Side-chain replacements in a minibinder for a Methylobacterium DUF6894 protein

The target is a DUF6894 domain-containing protein from Methylobacterium, possibly a single domain of it: MTARVYRFHCTDGHVAIIDTLGVRVPSETQLWAFAEQAARLAMERVGRGLDWSDWIVDVHDPRGRRALTLAFKDVRAVVPAPLAA

The starting design is an 84-residue minibinder: QRSFLKKFLSEFLKLISKQLFNDEDVDVEIEKEEEDEEIEEIVREIRRIFRRRRRRRGRRRIRLRFEKFNDEGNGNWIIIRIER

Predicted complex (target, then binder):
């Protein structure tokens, strides 16, 4: 398996947050979790008080093709925890 | 590099046209807080997209504001906001 660099852009159709560096993702099965983290980071760093309900994460592969979309409303709350050992 | 922006920007700009201007031709005005090579690259791609879609000068004008947001040494996010 070879890690690839994906871009995790965010938008609501009015504002765009462009991921100019990208994120190395070890496996495609992890894209969903990385997309959730990108949404959490955007909400934390850009504006915790904003209404994010129309926002999506638009994940692009190294060639700029869409690999995944994730609505911010579908991002799970930060789980403190668990290790299932 | 530039290919990772083209598809995303094209779709983003199309949504703006539909939502704000009912698919009317728009002209784009760019506002930047700083000189930045990554911002300039995005601006060039936006201008290319609009030049291909416009047959004459736009009837509506939108202003795009670019802000760079530094993320703890992980490179930069560029935020694009629409101003009217």
């Amino acid at each position: 398996m070879t890690a690839r660099v994906y871009r995790f852009h965010c938008t609501d159709g009015h504002v765009a947050i462009i991921d100019t560096l990208g994120v190395r993702v070890p496996s495609e099965t992890q894209l969903w979790a990385f997309a959730e983290q990108a949404a959490r980071l955007a909400m934390e760093r850009v504006g915790r008080g904003l209404d994010w309900s129309d926002w999506i994460v638009d994940v692009h592969d190294p060639r700029g093709r869409r690999a995944l979309t994730l609505a911010f409303k579908d991002v799970r709350a930060v789980v403190p925890a668990p290790l299932a050992a | 590099q530039r290919s990772f922006l083209k598809k995303f920007l094209s779709e983003f700009l199309k949504l703006i046209s539909k939502q704000l201007f009912n698919d009317e031709d728009v002209d784009v005005e760019i506002e930047k807080e700083e000189e930045d090579e990554e911002i300039e690259e995005i601006v060039r791609e936006i201008r290319r997209i609009f030049r291909r879609r416009r047959r004459r000068r736009g009837r509506r004008r939108i202003r795009l504001r670019f802000e760079k947001f530094n993320d703890e040494g992980n490179g930069n996010w560029i935020i694009i906001r629409i101003e009217r």

The site centres on a target strand running from V15 to D19, with H14 and T20 in the loops at either end. On one side lie H9, T11, D58 and H60 in other strands, and on the other a helix carrying L41, A42, R45 and V46. The binder pairs its third strand with the target through the backbones of I78 and I80. Its first helix sets F8 and F12 against the target's strands, while its W77 reaches toward the target's helix.

Every structure and outcome here is computed, and none is measured. Each variant is made from the baseline, meaning the best design up to that point.

Variant 1. The effect of F to Y at position 8 on predicted binding is negative. In the binder's first helix, F8 lies across target H9, T11, A16, I18, D58 and H60. Tyrosine keeps H9, I18 and H60 but loses the rest, and the salt bridge from binder E11 to target R66 also goes. The added hydroxyl finds no hydrogen-bond partner on the target and probably pushes the ring out of a close fit.

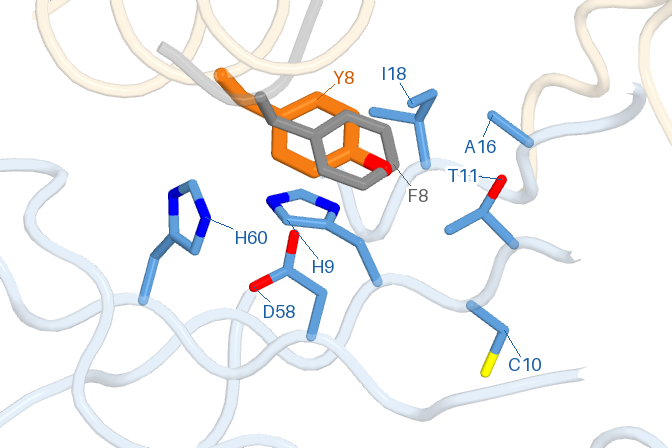
F to Y at position 8 among target H9, T11, A16, I18, D58 and H60, with the old side chain gray, the new one orange and target residues blue. Here and below, any dashes link polar atoms that lie close in one sampled model; the text counts only contacts that most of the models share.

Variant 2. With I to V at position 82, the binder is a stronger predicted hit than the baseline. This residue, late in the third strand, rests against target H14. Valine keeps that contact and adds backbone hydrogen bonding to H14, extending the strand pairing. The shorter side chain plausibly lets the main chains draw closer. The replacement is carried forward.

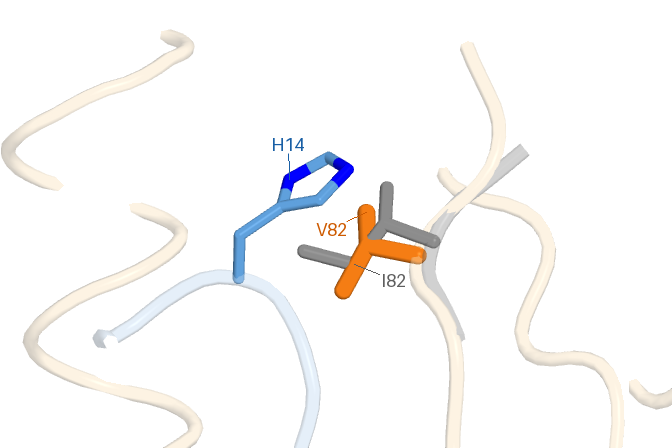
I to V at position 82, beside target H14.

Variant 3. Next come F to L at position 12 and I to E at position 79. Predicted affinity worsens sharply, and the binder can no longer be placed on the target with confidence. In the baseline, binder F12 covers target G13 through A16, and binder I79, in the third strand, meets target V46. Leucine offers less flat surface than the ring, and glutamate brings a charge to a nonpolar contact. Either could be responsible, and this variant cannot separate them.

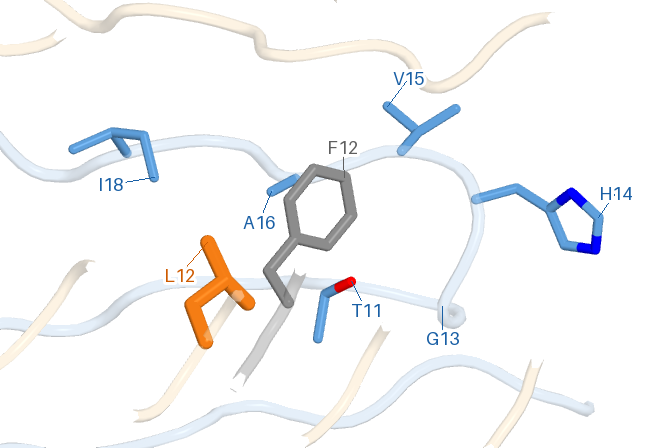
F to L at position 12, with target T11, G13, H14, V15, A16 and I18.

Variant 4. Under G to T at position 75 and N to G at position 76, the modelled interface becomes stronger. Both sit in the loop before the binder's third strand. G75 has no stable contact, whereas threonine brushes target D19, L21 and R45. Position 76 hydrogen-bonds to the backbone of target T20 with either residue, so the asparagine side chain appears dispensable. Elsewhere, target V46 trades binder W77 and I79 for F69, and binder L20 reaches target H14. Moving the flexible glycine along by one place may ease the turn, but neither replacement can be credited alone. Both are carried forward.

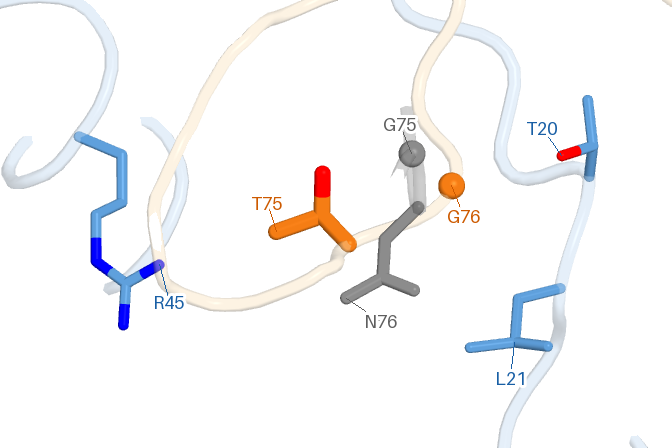
G to T at position 75 and N to G at position 76, near target T20, L21 and R45.

Variant 5. For N to P at position 70, computed binding is steady. Neither residue makes a lasting contact with the target, and this binder loop seems to accept proline's rigidity without profiting from it. The baseline keeps N70.

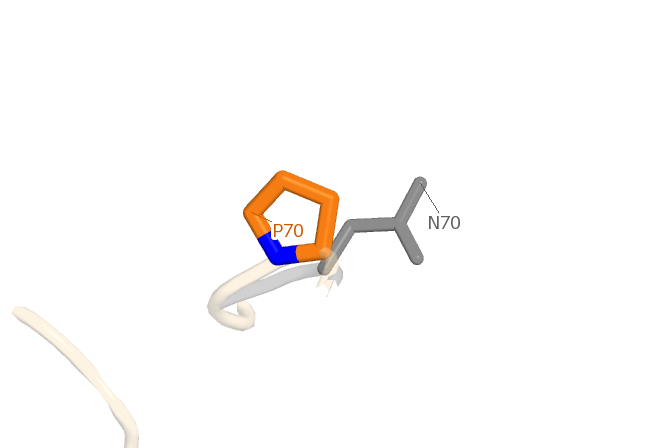
N to P at position 70, with no target residue close enough to draw.

Variant 6. W to L at position 77 is expected to lower affinity greatly. At the start of the binder's third strand, the tryptophan spans target I17 and D19 on the strand and L41 and A42 on the helix. Leucine holds I17 and picks up R45, but loses D19, L41 and A42. A new hydrogen bond from binder N74 to target R45 does not make up the difference. The likely reason is that leucine is too small to bridge strand and helix as the broad indole does.

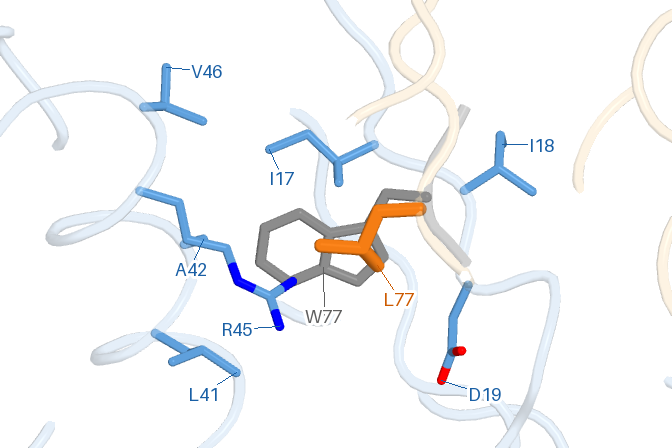
W to L at position 77, with target I17, D19, L41, A42, R45 and V46.

Variant 7. The joint effect of I to L at position 78 and V to A at position 82 on predicted binding is neutral. These third-strand residues lose their side-chain contacts with target T20 and H14, respectively, but keep their backbone hydrogen bonds to target I18 and H14. Binder W77 also regains target V46. The main chain seems to matter more than the side chain at these positions, although opposing effects could be cancelling. Neither replacement is kept.

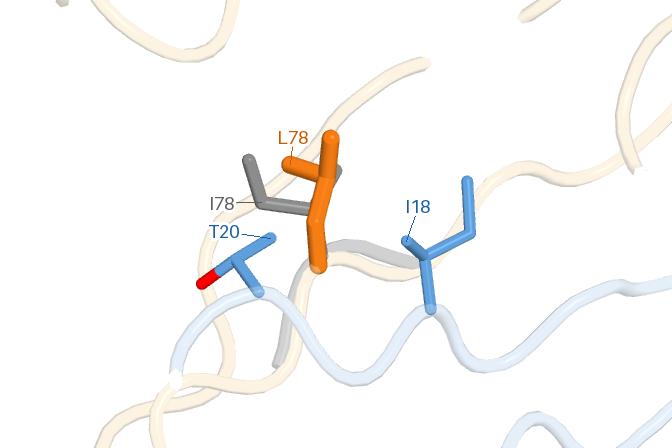
I to L at position 78, beside target I18 and T20.

Variant 8. With K to L at position 7, the binder is predicted to be comparable to the baseline. The lysine, early in the first helix, only grazes target H60 and G64, and leucine leans on target R65 instead. A nonpolar contact with this polar loop at the rim of the site apparently adds little, and the baseline stands.

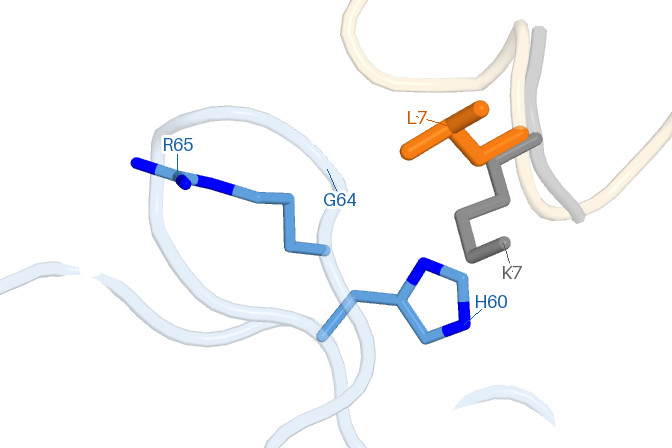
K to L at position 7, near target H60, G64 and R65.

Variant 9. The replacement is F to W at position 8, and predicted affinity worsens. Tryptophan keeps target H9, A16 and I18, reaches H60 and hydrogen-bonds to D58, but it loses T11. One helical turn away, binder F12 comes off target G13 and H14. Tyrosine also costs both the T11 contact and F12's hold on H14, which suggests that a larger ring here unseats the helix, even when it gains a hydrogen bond.

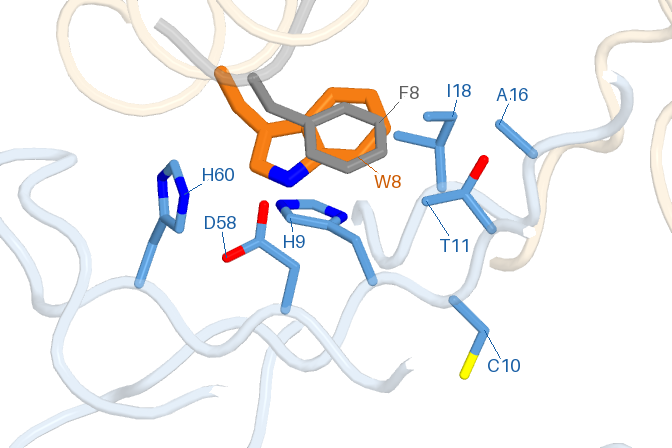
F to W at position 8, among target H9, T11, A16, I18, D58 and H60.

Variant 10. Under I to N at position 42, the modelled interface becomes much weaker. From the binder's second helix, I42 touches target I18. Asparagine makes no stable target contact, and the salt bridge between binder E11 and target R66 disappears. The penalty is large for so small a footprint. A polar amide may be costly beside target I18, or it may disturb the binder's own nonpolar core.

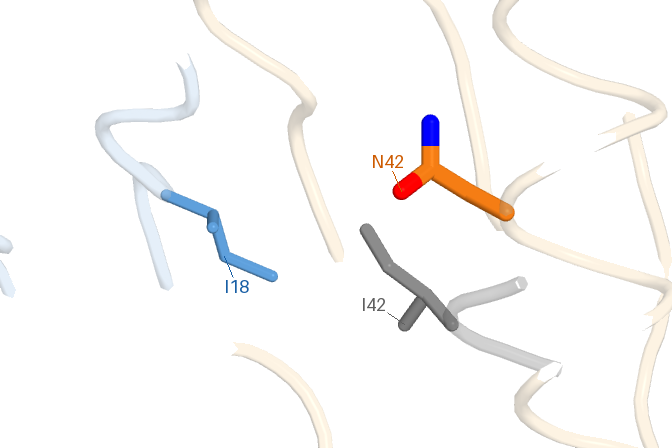
I to N at position 42, near target I18.

Variant 11. For I to M at position 80, computed binding holds level. Methionine preserves the third strand's backbone hydrogen bond to target A16 and the contact with I18, and its side chain now reaches A16 too. Meanwhile binder F8 loses target I18 and binder I78 loses target T20. The longer nonpolar chain seems to redistribute the packing without improving it, so I80 stays.

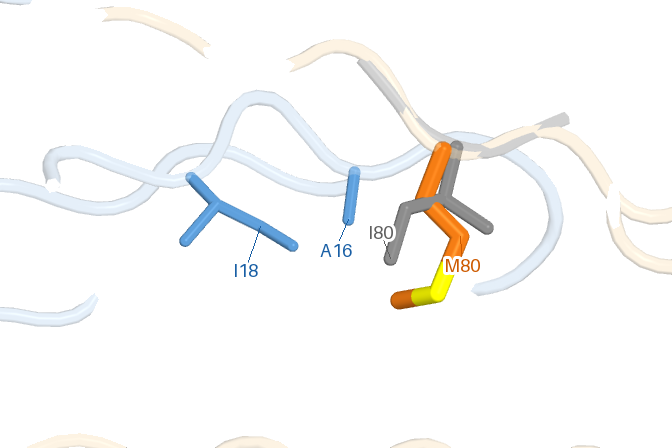
I to M at position 80, against target A16 and I18.

Variant 12. E to R at position 11 is expected to leave affinity intact. This first-helix glutamate forms a salt bridge with target R66. Arginine pairs with target D58 instead, while lying against the like-charged R66. With both charges on offer from the target, either sign can find a partner, which may explain the even trade. The baseline retains E11.

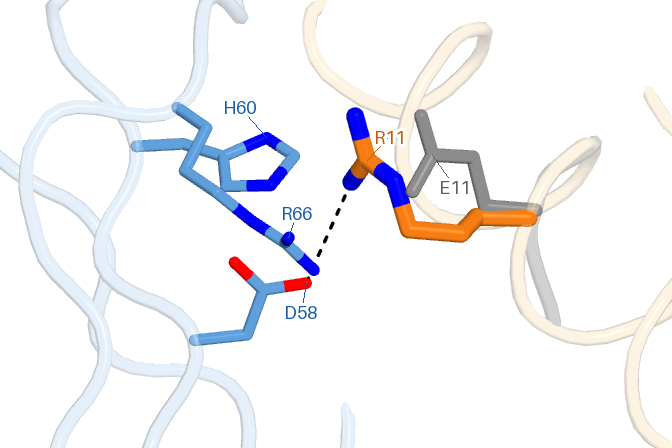
E to R at position 11, with target D58, H60 and R66.

Variant 13. The effect of F to V at position 69 on predicted binding is neutral. From a binder loop, the ring rests on target R45 and V46, while valine only just reaches V46. Binder I79 regains contact with V46 and may compensate. This aromatic residue appears dispensable, though the baseline is unchanged.

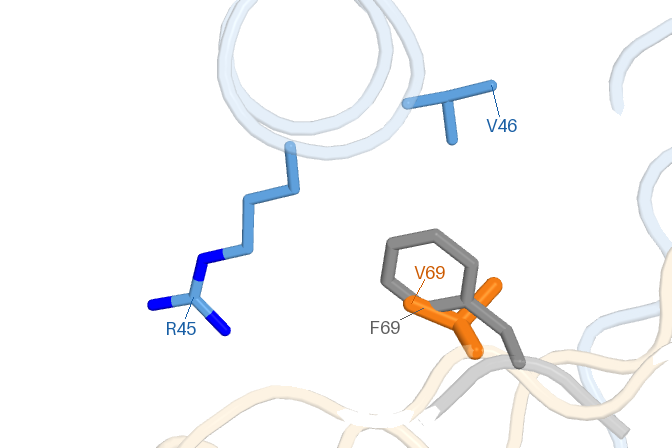
F to V at position 69, beside target R45 and V46.

Variant 14. With K to P at position 7 and L to Q at position 15, the binder is a stronger predicted hit than the baseline. Proline settles against target G64, which lysine only skims. At position 15, also in the first helix, both residues make only slight contact with target G13. Proline is often tolerated in a helix's first turn, and glutamine may suit a partly exposed position. The small change in contacts explains little of the gain, however, and neither replacement is tested alone. Both are carried forward.

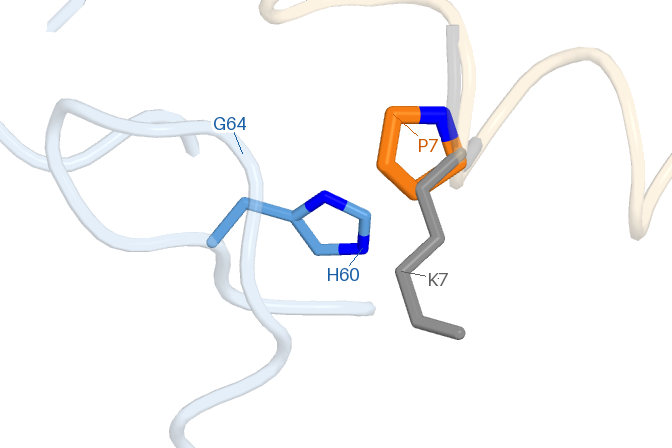
K to P at position 7, near target H60 and G64.

Variant 15. W to L at position 77 returns, now on the new baseline. Predicted affinity worsens, though less steeply than in variant 6. Leucine again touches target I17 and R45 and gives up D19, L41 and A42. The improved baseline evidently still depends on the indole's reach.

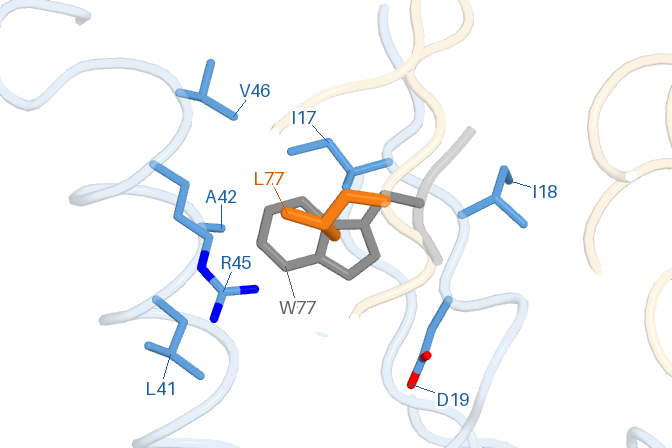
W to L at position 77, among target I17, D19, L41, A42, R45 and V46.

Variant 16. Under Q to R at position 19, the modelled interface becomes neither stronger nor weaker. This first-helix glutamine lightly touches target H14, whereas arginine hydrogen-bonds to the backbone of target D12. Binder I42 gains target I18, but binder P7 loses target G64. A peripheral hydrogen bond, competing with water, is probably worth little, and Q19 stays.

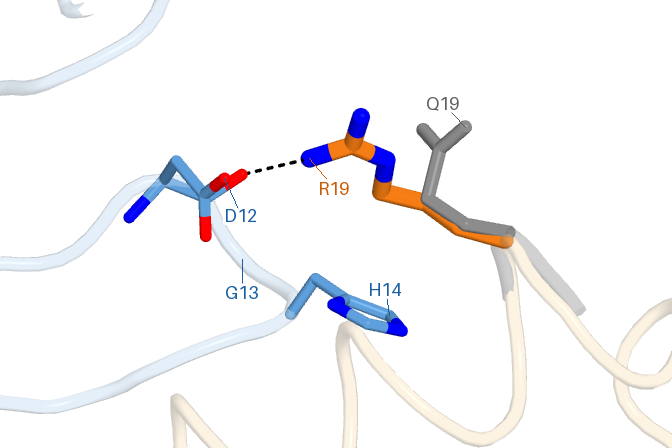
Q to R at position 19, with target D12, G13 and H14.

Variant 17. For W to L at position 77 together with I to V at position 78, computed binding is lower. Valine maintains the backbone hydrogen bond to target I18. Leucine now touches target I17 and D19 but still misses L41 and A42. That loss is common to every L77 variant, making it the likeliest cause, although the valine's share is not isolated.

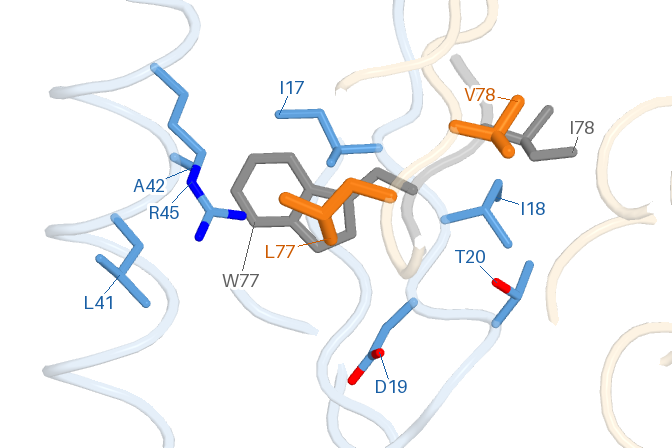
W to L at position 77 and I to V at position 78, with target I17 through T20, L41, A42 and R45.

The best design overall is variant 14, which carries P7, Q15, T75, G76 and V82. It is predicted to bind far better than the starting design, and its interface is modelled with confidence. Its sequence is: QRSFLKPFLSEFLKQISKQLFNDEDVDVEIEKEEEDEEIEEIVREIRRIFRRRRRRRGRRRIRLRFEKFNDEGNTGWIIIRVER

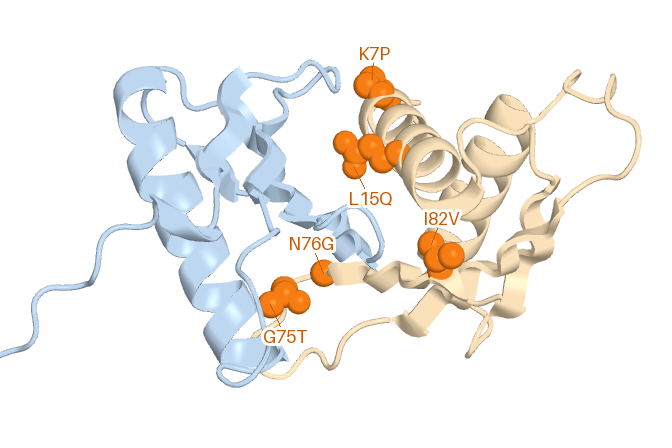
The final complex, with the target pale blue, the binder pale orange and the side chains that differ from the start as orange spheres.

The predictions favor a binder that pairs its backbone along the target's exposed strand, with binder positions 76, 78, 80 and 82 bonded to target T20, I18, A16 and H14. Nonpolar side chains suit positions 78 and 80, with some freedom of shape. Valine is preferred to isoleucine at 82, and threonine followed by glycine suits the loop at 75 and 76.

On either side of that strand, the models favor aromatic anchors. Binder position 77 wants tryptophan, spanning target I17, L41 and A42, and position 8 wants phenylalanine over target H9, T11, A16 and I18. Binder position 42 is best left as isoleucine. F12 and I79 are prudent to keep, although they are only tested together, and P7 and Q15 are likewise supported only as a pair. Binder positions 11, 19, 69 and 70 tolerate the replacements tried. The changes to avoid are a larger ring at 8, a smaller side chain at 77, a polar one at 42, and the combination of leucine at 12 with glutamate at 79.